# Nanobody substitutions against an Enterobacter DUF1311 protein

The target is a DUF1311 domain-containing protein from Enterobacter, or possibly one domain of it.

Target sequence: MKVIYQKIYTIIESRNVPDVAKNFELAQKSWLVSRENWCDVQGFMIGSPMYSVFRMDMNISRVDDLNDLLDQIQN

Starting nanobody (VHH): QVQLVESGGGLVQAEGSLRLSCLVSGDDISNNLVGWYRQAPGKQREFVARIFVIGFTEYADSVRGRFTISKDNSKKTLYLQMGSLQPEDTAVYYCRLTSSRYYWGQGTQVTVSS

The site is mostly helical, running from the target's Met1 to Leu32 with a loop at Asn16 and Val17. Numbering is sequential along each chain and follows no antibody scheme.

All structures and outcomes here are computed, and none is measured in a laboratory. Each mutant is made from, and compared with, the baseline, meaning the best design so far.

## T57S and R96P

How does predicted binding shift with T57S and R96P? It shifts downward, and the baseline stays. In the baseline, the backbone of CDR2's Thr57 hydrogen-bonds to the target's Lys2 and Gln6, while CDR3's Arg96 forms a salt bridge with its Glu13. The mutant cannot be placed reliably. Proline removes the positive charge and constrains the backbone, either of which could matter.

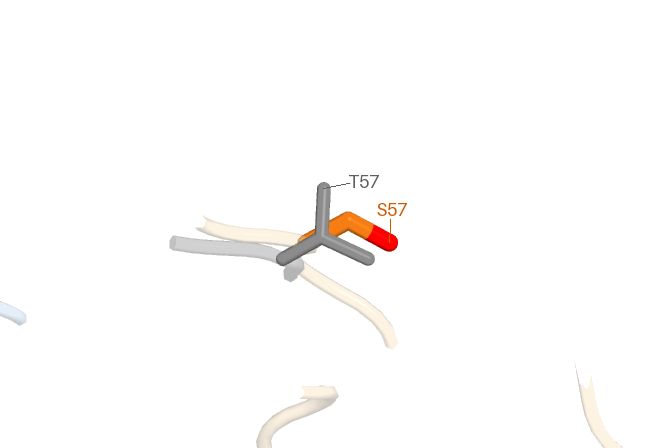
T57S, with no target residue near enough to draw; close-ups show old side chains gray, new ones orange and target residues blue. Dashes in these pictures mark polar contacts in a single prediction; the text goes by what most predictions agree on, which may be fewer bonds.

## N32L and F52N

Would N32L and F52N disrupt predicted binding? Yes, severely, so both are dropped. CDR1's Asn32 hydrogen-bonds to the target's Lys22, and CDR2's Phe52 rests against its Tyr5, Gln6, Tyr9 and Glu25. No dependable pose emerges, plausibly because leucine's side chain cannot hydrogen-bond and asparagine cannot cover the surface a ring does.

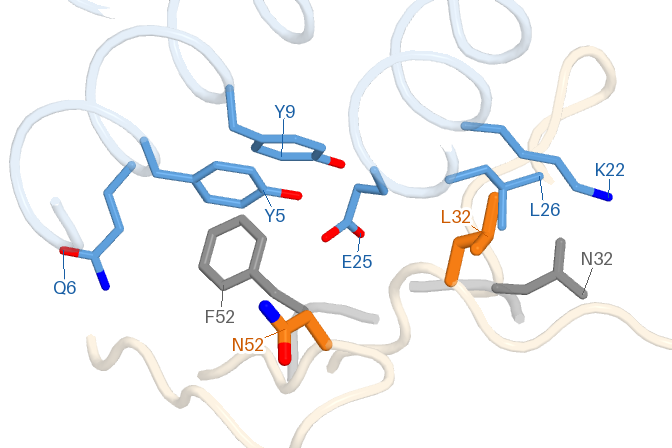
F52N and N32L on the baseline's pose, with target Tyr5, Gln6, Tyr9, Lys22, Glu25 and Leu26.

## V53R and T57D

Are V53R and T57D expected to increase affinity? No, a large decrease is expected, and neither is kept. CDR2's Val53 lies against the target's Glu25 and Lys29, bonding to Glu25 through its backbone, much as Thr57 does to Lys2 and Gln6. The mutant's placement is uncertain. Charged replacements for these compact, branched residues may disturb the loop that presents those bonds.

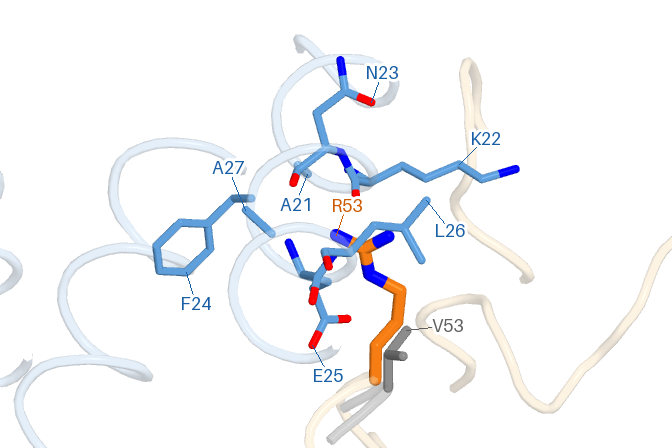
V53R on the baseline's pose, with target residues Ala21 through Ala27.

## T98S and Y102W

Should the T98S and Y102W mutant keep, gain or lose binding? It is predicted to gain, and becomes the baseline. Both original CDR3 residues rest on the target's Pro18. Ser98 only grazes the target's Tyr9 and Lys22, but Trp102 keeps Pro18, reaches Ala21 and hydrogen-bonds to Asn16. Its broader ring, with an NH donor, may suit this patch, though the pair share the credit.

Elsewhere, the binder's Asn31 trades contact with the target's Leu26 for a backbone bond to Lys22, while the binder's Ser99 loses its bond to that lysine.

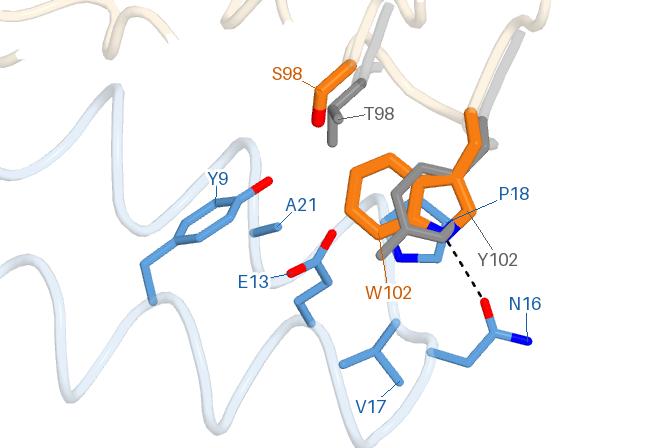
Y102W and T98S with target Tyr9, Glu13, Asn16, Val17, Pro18 and Ala21.

## F52L and S99A

Where does the F52L and S99A mutant land relative to the baseline? Far below it in the prediction, so it is discarded, and its pose is unresolved. CDR3's Ser99 merely brushes the target's Pro18 and Lys22, whereas Phe52 lies across Tyr5, Gln6, Tyr9 and Glu25. Leucine is the likelier cause, since it is hydrophobic but offers the tyrosines no flat aromatic face.

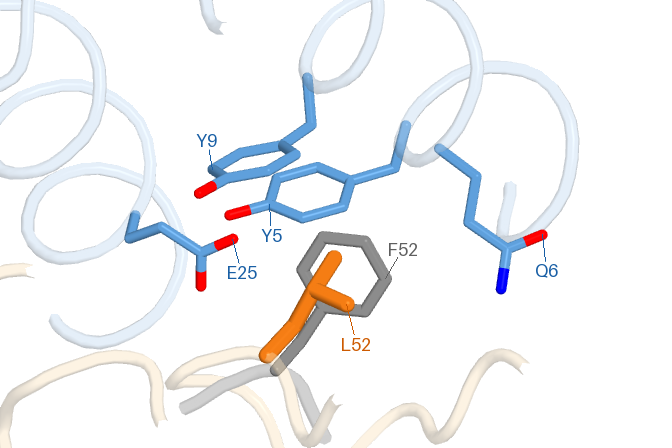
F52L with target Tyr5, Gln6, Tyr9 and Glu25.

## N32F and R50L

Which way, if any, do N32F and R50L move predicted binding? Sharply downward, leaving the baseline unchanged. The binder's Asn32 bonds to the target's Lys22, while CDR2's Arg50 leans on the target's Tyr9 and pairs with Glu13. The mutant finds no convincing pose. Neither nonpolar replacement can supply the original hydrogen bond or salt bridge, which may explain the fall.

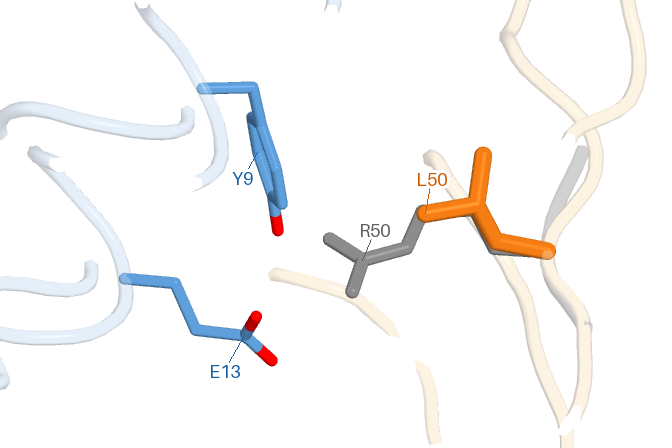
R50L on the baseline's pose, with target Tyr9 and Glu13.

## L33G and E58Q

Would L33G and E58Q disrupt binding? No, they are predicted to enhance it, and both join the baseline. CDR1's Leu33 rests on the target's Tyr9, whereas Gly33 only skims its Glu25. In CDR2, Gln58 lies against the target's Gln6 just as Glu58 does.

The binder's Ser98 and Ser99 gain hydrogen bonds to the target's Tyr9 and Lys22 respectively, while the binder's Asn31 loses its backbone bond to Lys22. Removing leucine may let CDR3 settle closer, and neutral glutamine may suit a surface bearing the target's Glu13.

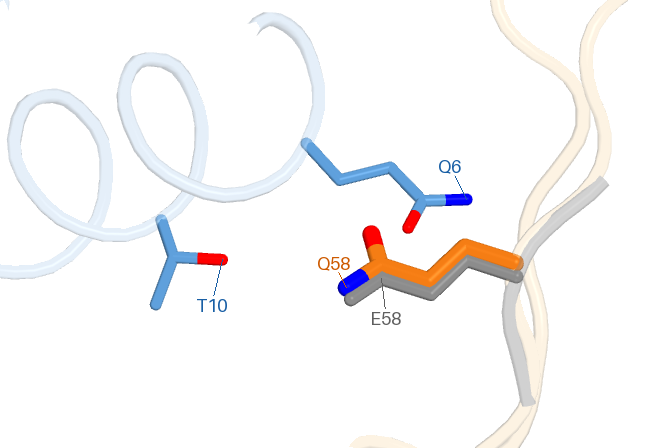
E58Q with target Gln6 and Thr10.

## Q58E and W102Y

Do the predictions give Q58E and W102Y higher affinity? No, much lower, so the baseline holds and the mutant's pose is in doubt. The substitutions restore a negative charge beside the target's Gln6 and remove the tryptophan that engages its Asn16, Pro18 and Ala21. Both restored residues occur in the starting design, so their cost may depend on the other substitutions now present.

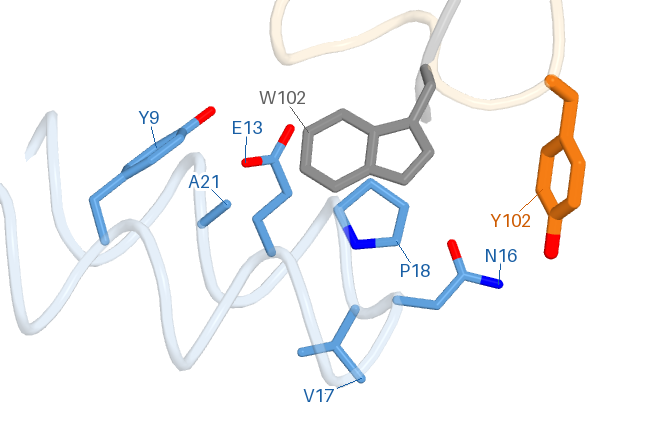
W102Y on the baseline's pose, with target Tyr9, Glu13, Asn16, Val17, Pro18 and Ala21.

## N32S and G33I

Is the N32S and G33I mutant likely to keep, gain or lose binding? It is predicted to lose heavily and is set aside. Ser32 makes no lasting contact, giving up Asn32's bond to the target's Lys22. Ile33 presses on the target's Tyr9 and Glu25, far more contact than glycine makes, yet the binder's Ser98 and Ser99 lose their hydrogen bonds. Bulk here may hold CDR3 away.

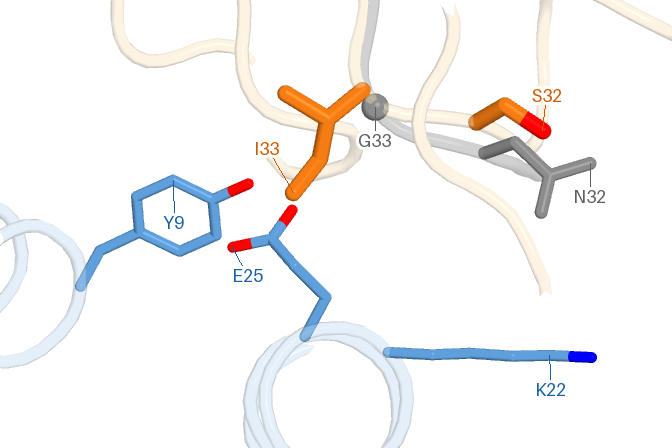
G33I and N32S with target Tyr9, Lys22 and Glu25.

## F56W and S100G

Where do F56W and S100G place the design in the predictions? Above the baseline, which this mutant replaces. CDR2's Trp56 keeps phenylalanine's contacts with the target's Lys2 and Tyr5 and extends to Met1. CDR3's Gly100, like serine, only brushes the target's Pro18, Asp19 and Lys22.

The binder's Ile54 leaves the target's Tyr5, and the binder's Ser98 loses its bond to Tyr9, so that bond appears dispensable. The larger ring plausibly helps by covering more surface, although glycine's flexibility could contribute.

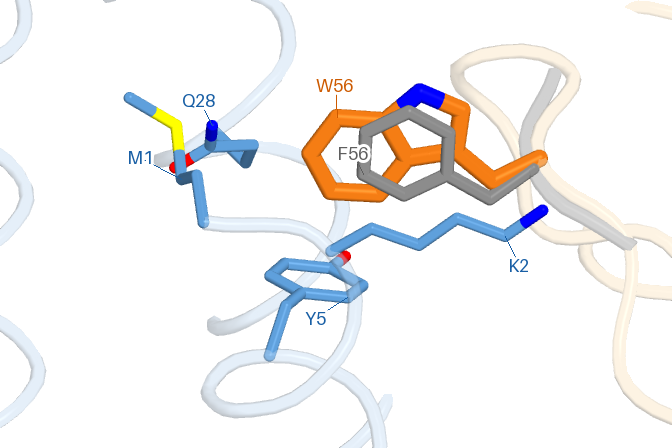
F56W with target Met1, Lys2, Tyr5 and Gln28.

## F52M and S99G

How does computed binding respond to F52M and S99G? It drops steeply, and neither is retained. The binder's Ser99 only grazes the target's Lys22, while Phe52 still spans Tyr5, Gln6, Tyr9 and Glu25. With no trustworthy pose, the cause is an inference: flexible methionine probably substitutes poorly for a rigid ring, and another glycine may loosen CDR3.

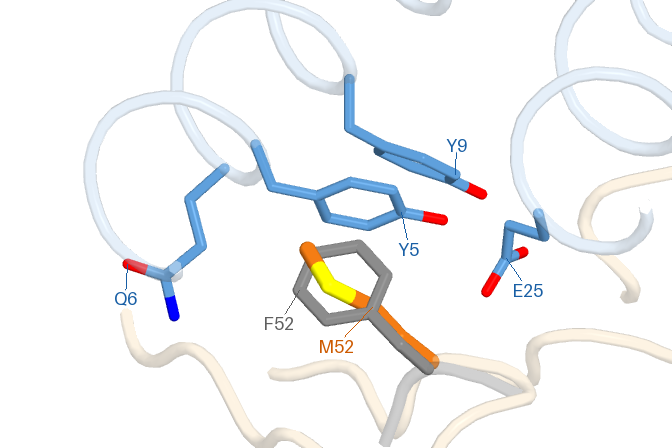
F52M with target Tyr5, Gln6, Tyr9 and Glu25.

## N32R and G100S

Would N32R and G100S impair modelled binding? Yes, greatly, so the baseline stands. The binder's Asn32 by now only lightly touches the target's Lys22, but Arg32 brings a positive charge close to that lysine. Ser100 makes the same faint contacts as glycine and is present in earlier baselines, so repulsion is the more plausible explanation.

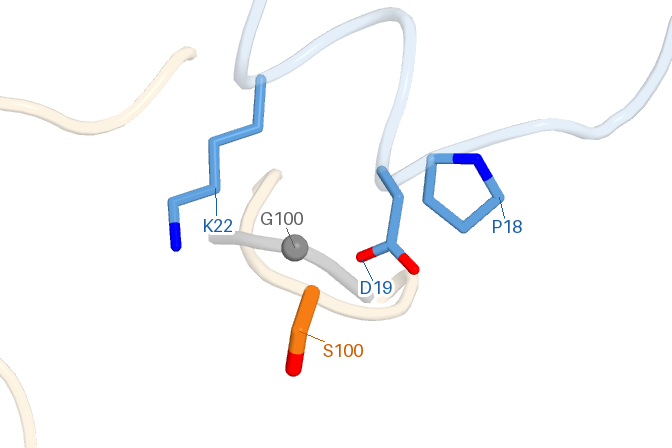
G100S with target Pro18, Asp19 and Lys22.

## N31S and R50L

Should N31S and R50L raise affinity? No, a decrease is expected, and both are left behind. CDR1's Asn31 hydrogen-bonds to the target's Lys29, which the shorter serine scarcely reaches. Leu50 preserves arginine's contact with the target's Tyr9 but loses the salt bridge to Glu13. Nonpolar contact apparently cannot make up for the lost polar pairings.

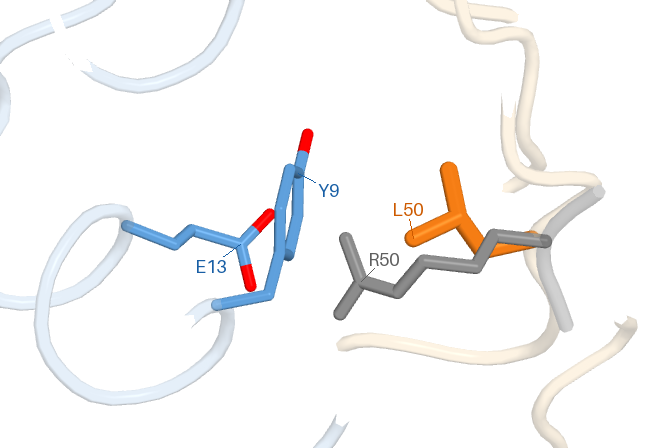
R50L with target Tyr9 and Glu13.

## R50L and F52I

Will the R50L and F52I mutant keep, gain or lose predicted binding? It loses a great deal and is not adopted. These CDR2 substitutions remove both the charge facing the target's Glu13 and the ring against its Tyr5, Gln6, Tyr9 and Glu25, and no reliable pose remains. The fall exceeds that with N31S and R50L, suggesting that isoleucine adds its own cost.

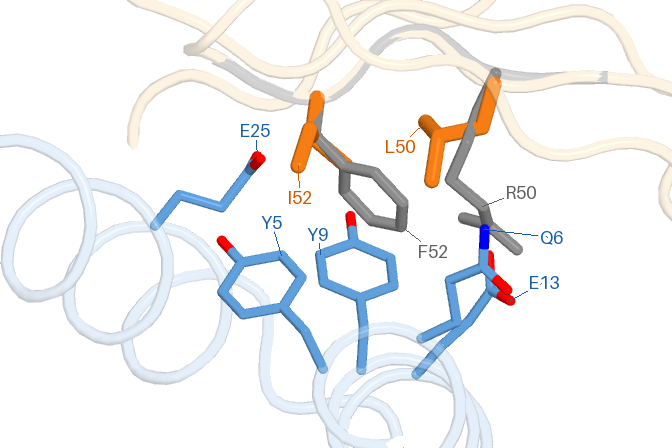
F52I and R50L on the baseline's pose, with target Tyr5, Gln6, Tyr9, Glu13 and Glu25.

## G33A and S98R

Where does the G33A and S98R mutant stand against the baseline? Far below it in predicted binding, so it goes no further. The binder's Gly33 skims the target's Glu25, and its Ser98 skims Tyr9 and Ala21. Such light contacts do not explain the result, and the mutant's placement is unclear. Crowding is possible, especially from the long arginine.

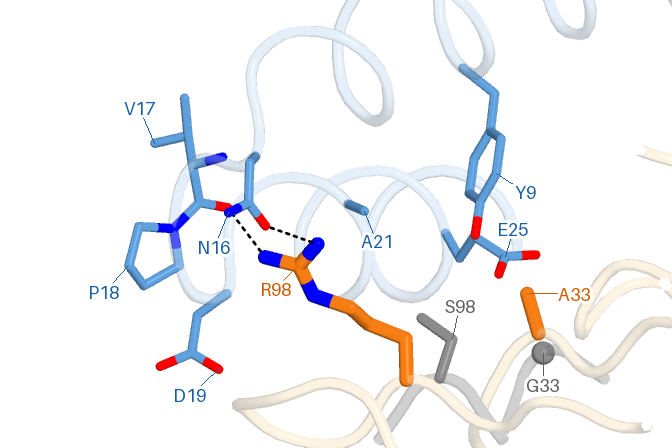
S98R and G33A with target Tyr9, Asn16 through Asp19, Ala21 and Glu25.

## T57S and W102V

What shift in predicted binding follows T57S and W102V? A large downward one, so the baseline remains. Ser57 loses threonine's backbone bond to the target's Gln6 and only brushes Lys2 and Gln6. Val102 keeps the target's Pro18 but lacks the reach and donor to engage Ala21 and Asn16, and both substitutions may contribute.

The binder's Ile54 regains the target's Tyr5, but framework Tyr37 stops packing against the target's Glu13, and the binder's Arg96 loses a bond to Tyr9.

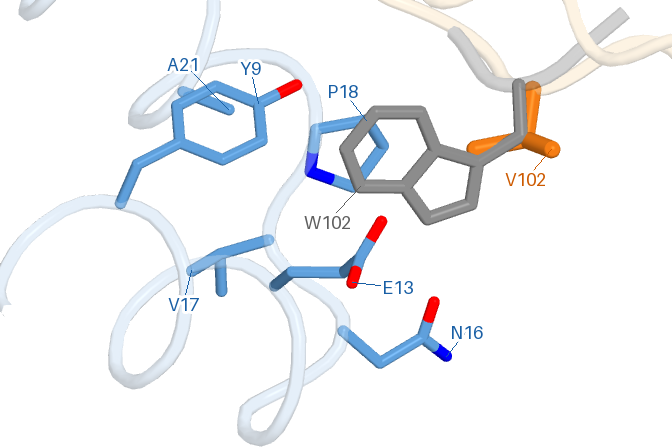
W102V with target Tyr9, Glu13, Asn16, Val17, Pro18 and Ala21.

## What this target wants

The best design carries L33G, F56W, E58Q, T98S, S100G and Y102W. It is predicted to be far better than the start, with moderate confidence in its interface.

Final sequence: QVQLVESGGGLVQAEGSLRLSCLVSGDDISNNGVGWYRQAPGKQREFVARIFVIGWTQYADSVRGRFTISKDNSKKTLYLQMGSLQPEDTAVYYCRLSSGRWYWGQGTQVTVSS

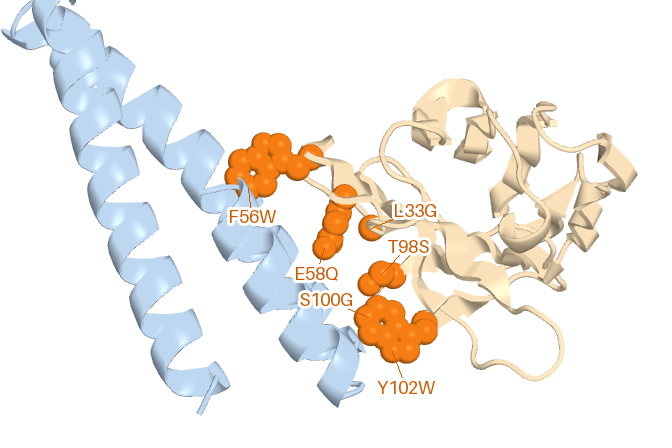
The final complex, target pale blue and binder pale orange, with side chains that differ from the start as orange spheres.

Because every mutant pairs substitutions, individual preferences remain inferences. The predictions favor three aromatic residues on the binder: Phe52 against the target's Tyr5, Gln6, Tyr9 and Glu25, Trp56 over Met1, Lys2 and Tyr5, and Trp102 at Asn16, Pro18 and Ala21.

They also favor the binder's Arg50 and Arg96 paired with the target's Glu13, supported by a hydrogen bond from the binder's Tyr37. The binder's Asn31 bonds to the target's Lys29, its Val53 and Thr57 supply backbone bonds to Glu25 and Gln6, and its Ile54 gives nonpolar contact with Gln28, Lys29 and Leu32. Neutral glutamine suits binder position 58, and small residues suit 33, 98 and 100.

The predictions discourage losing the ring at binder position 52, shrinking Trp102, removing either arginine, or replacing Thr57 or Asn32, particularly with a positive charge facing the target's Lys22.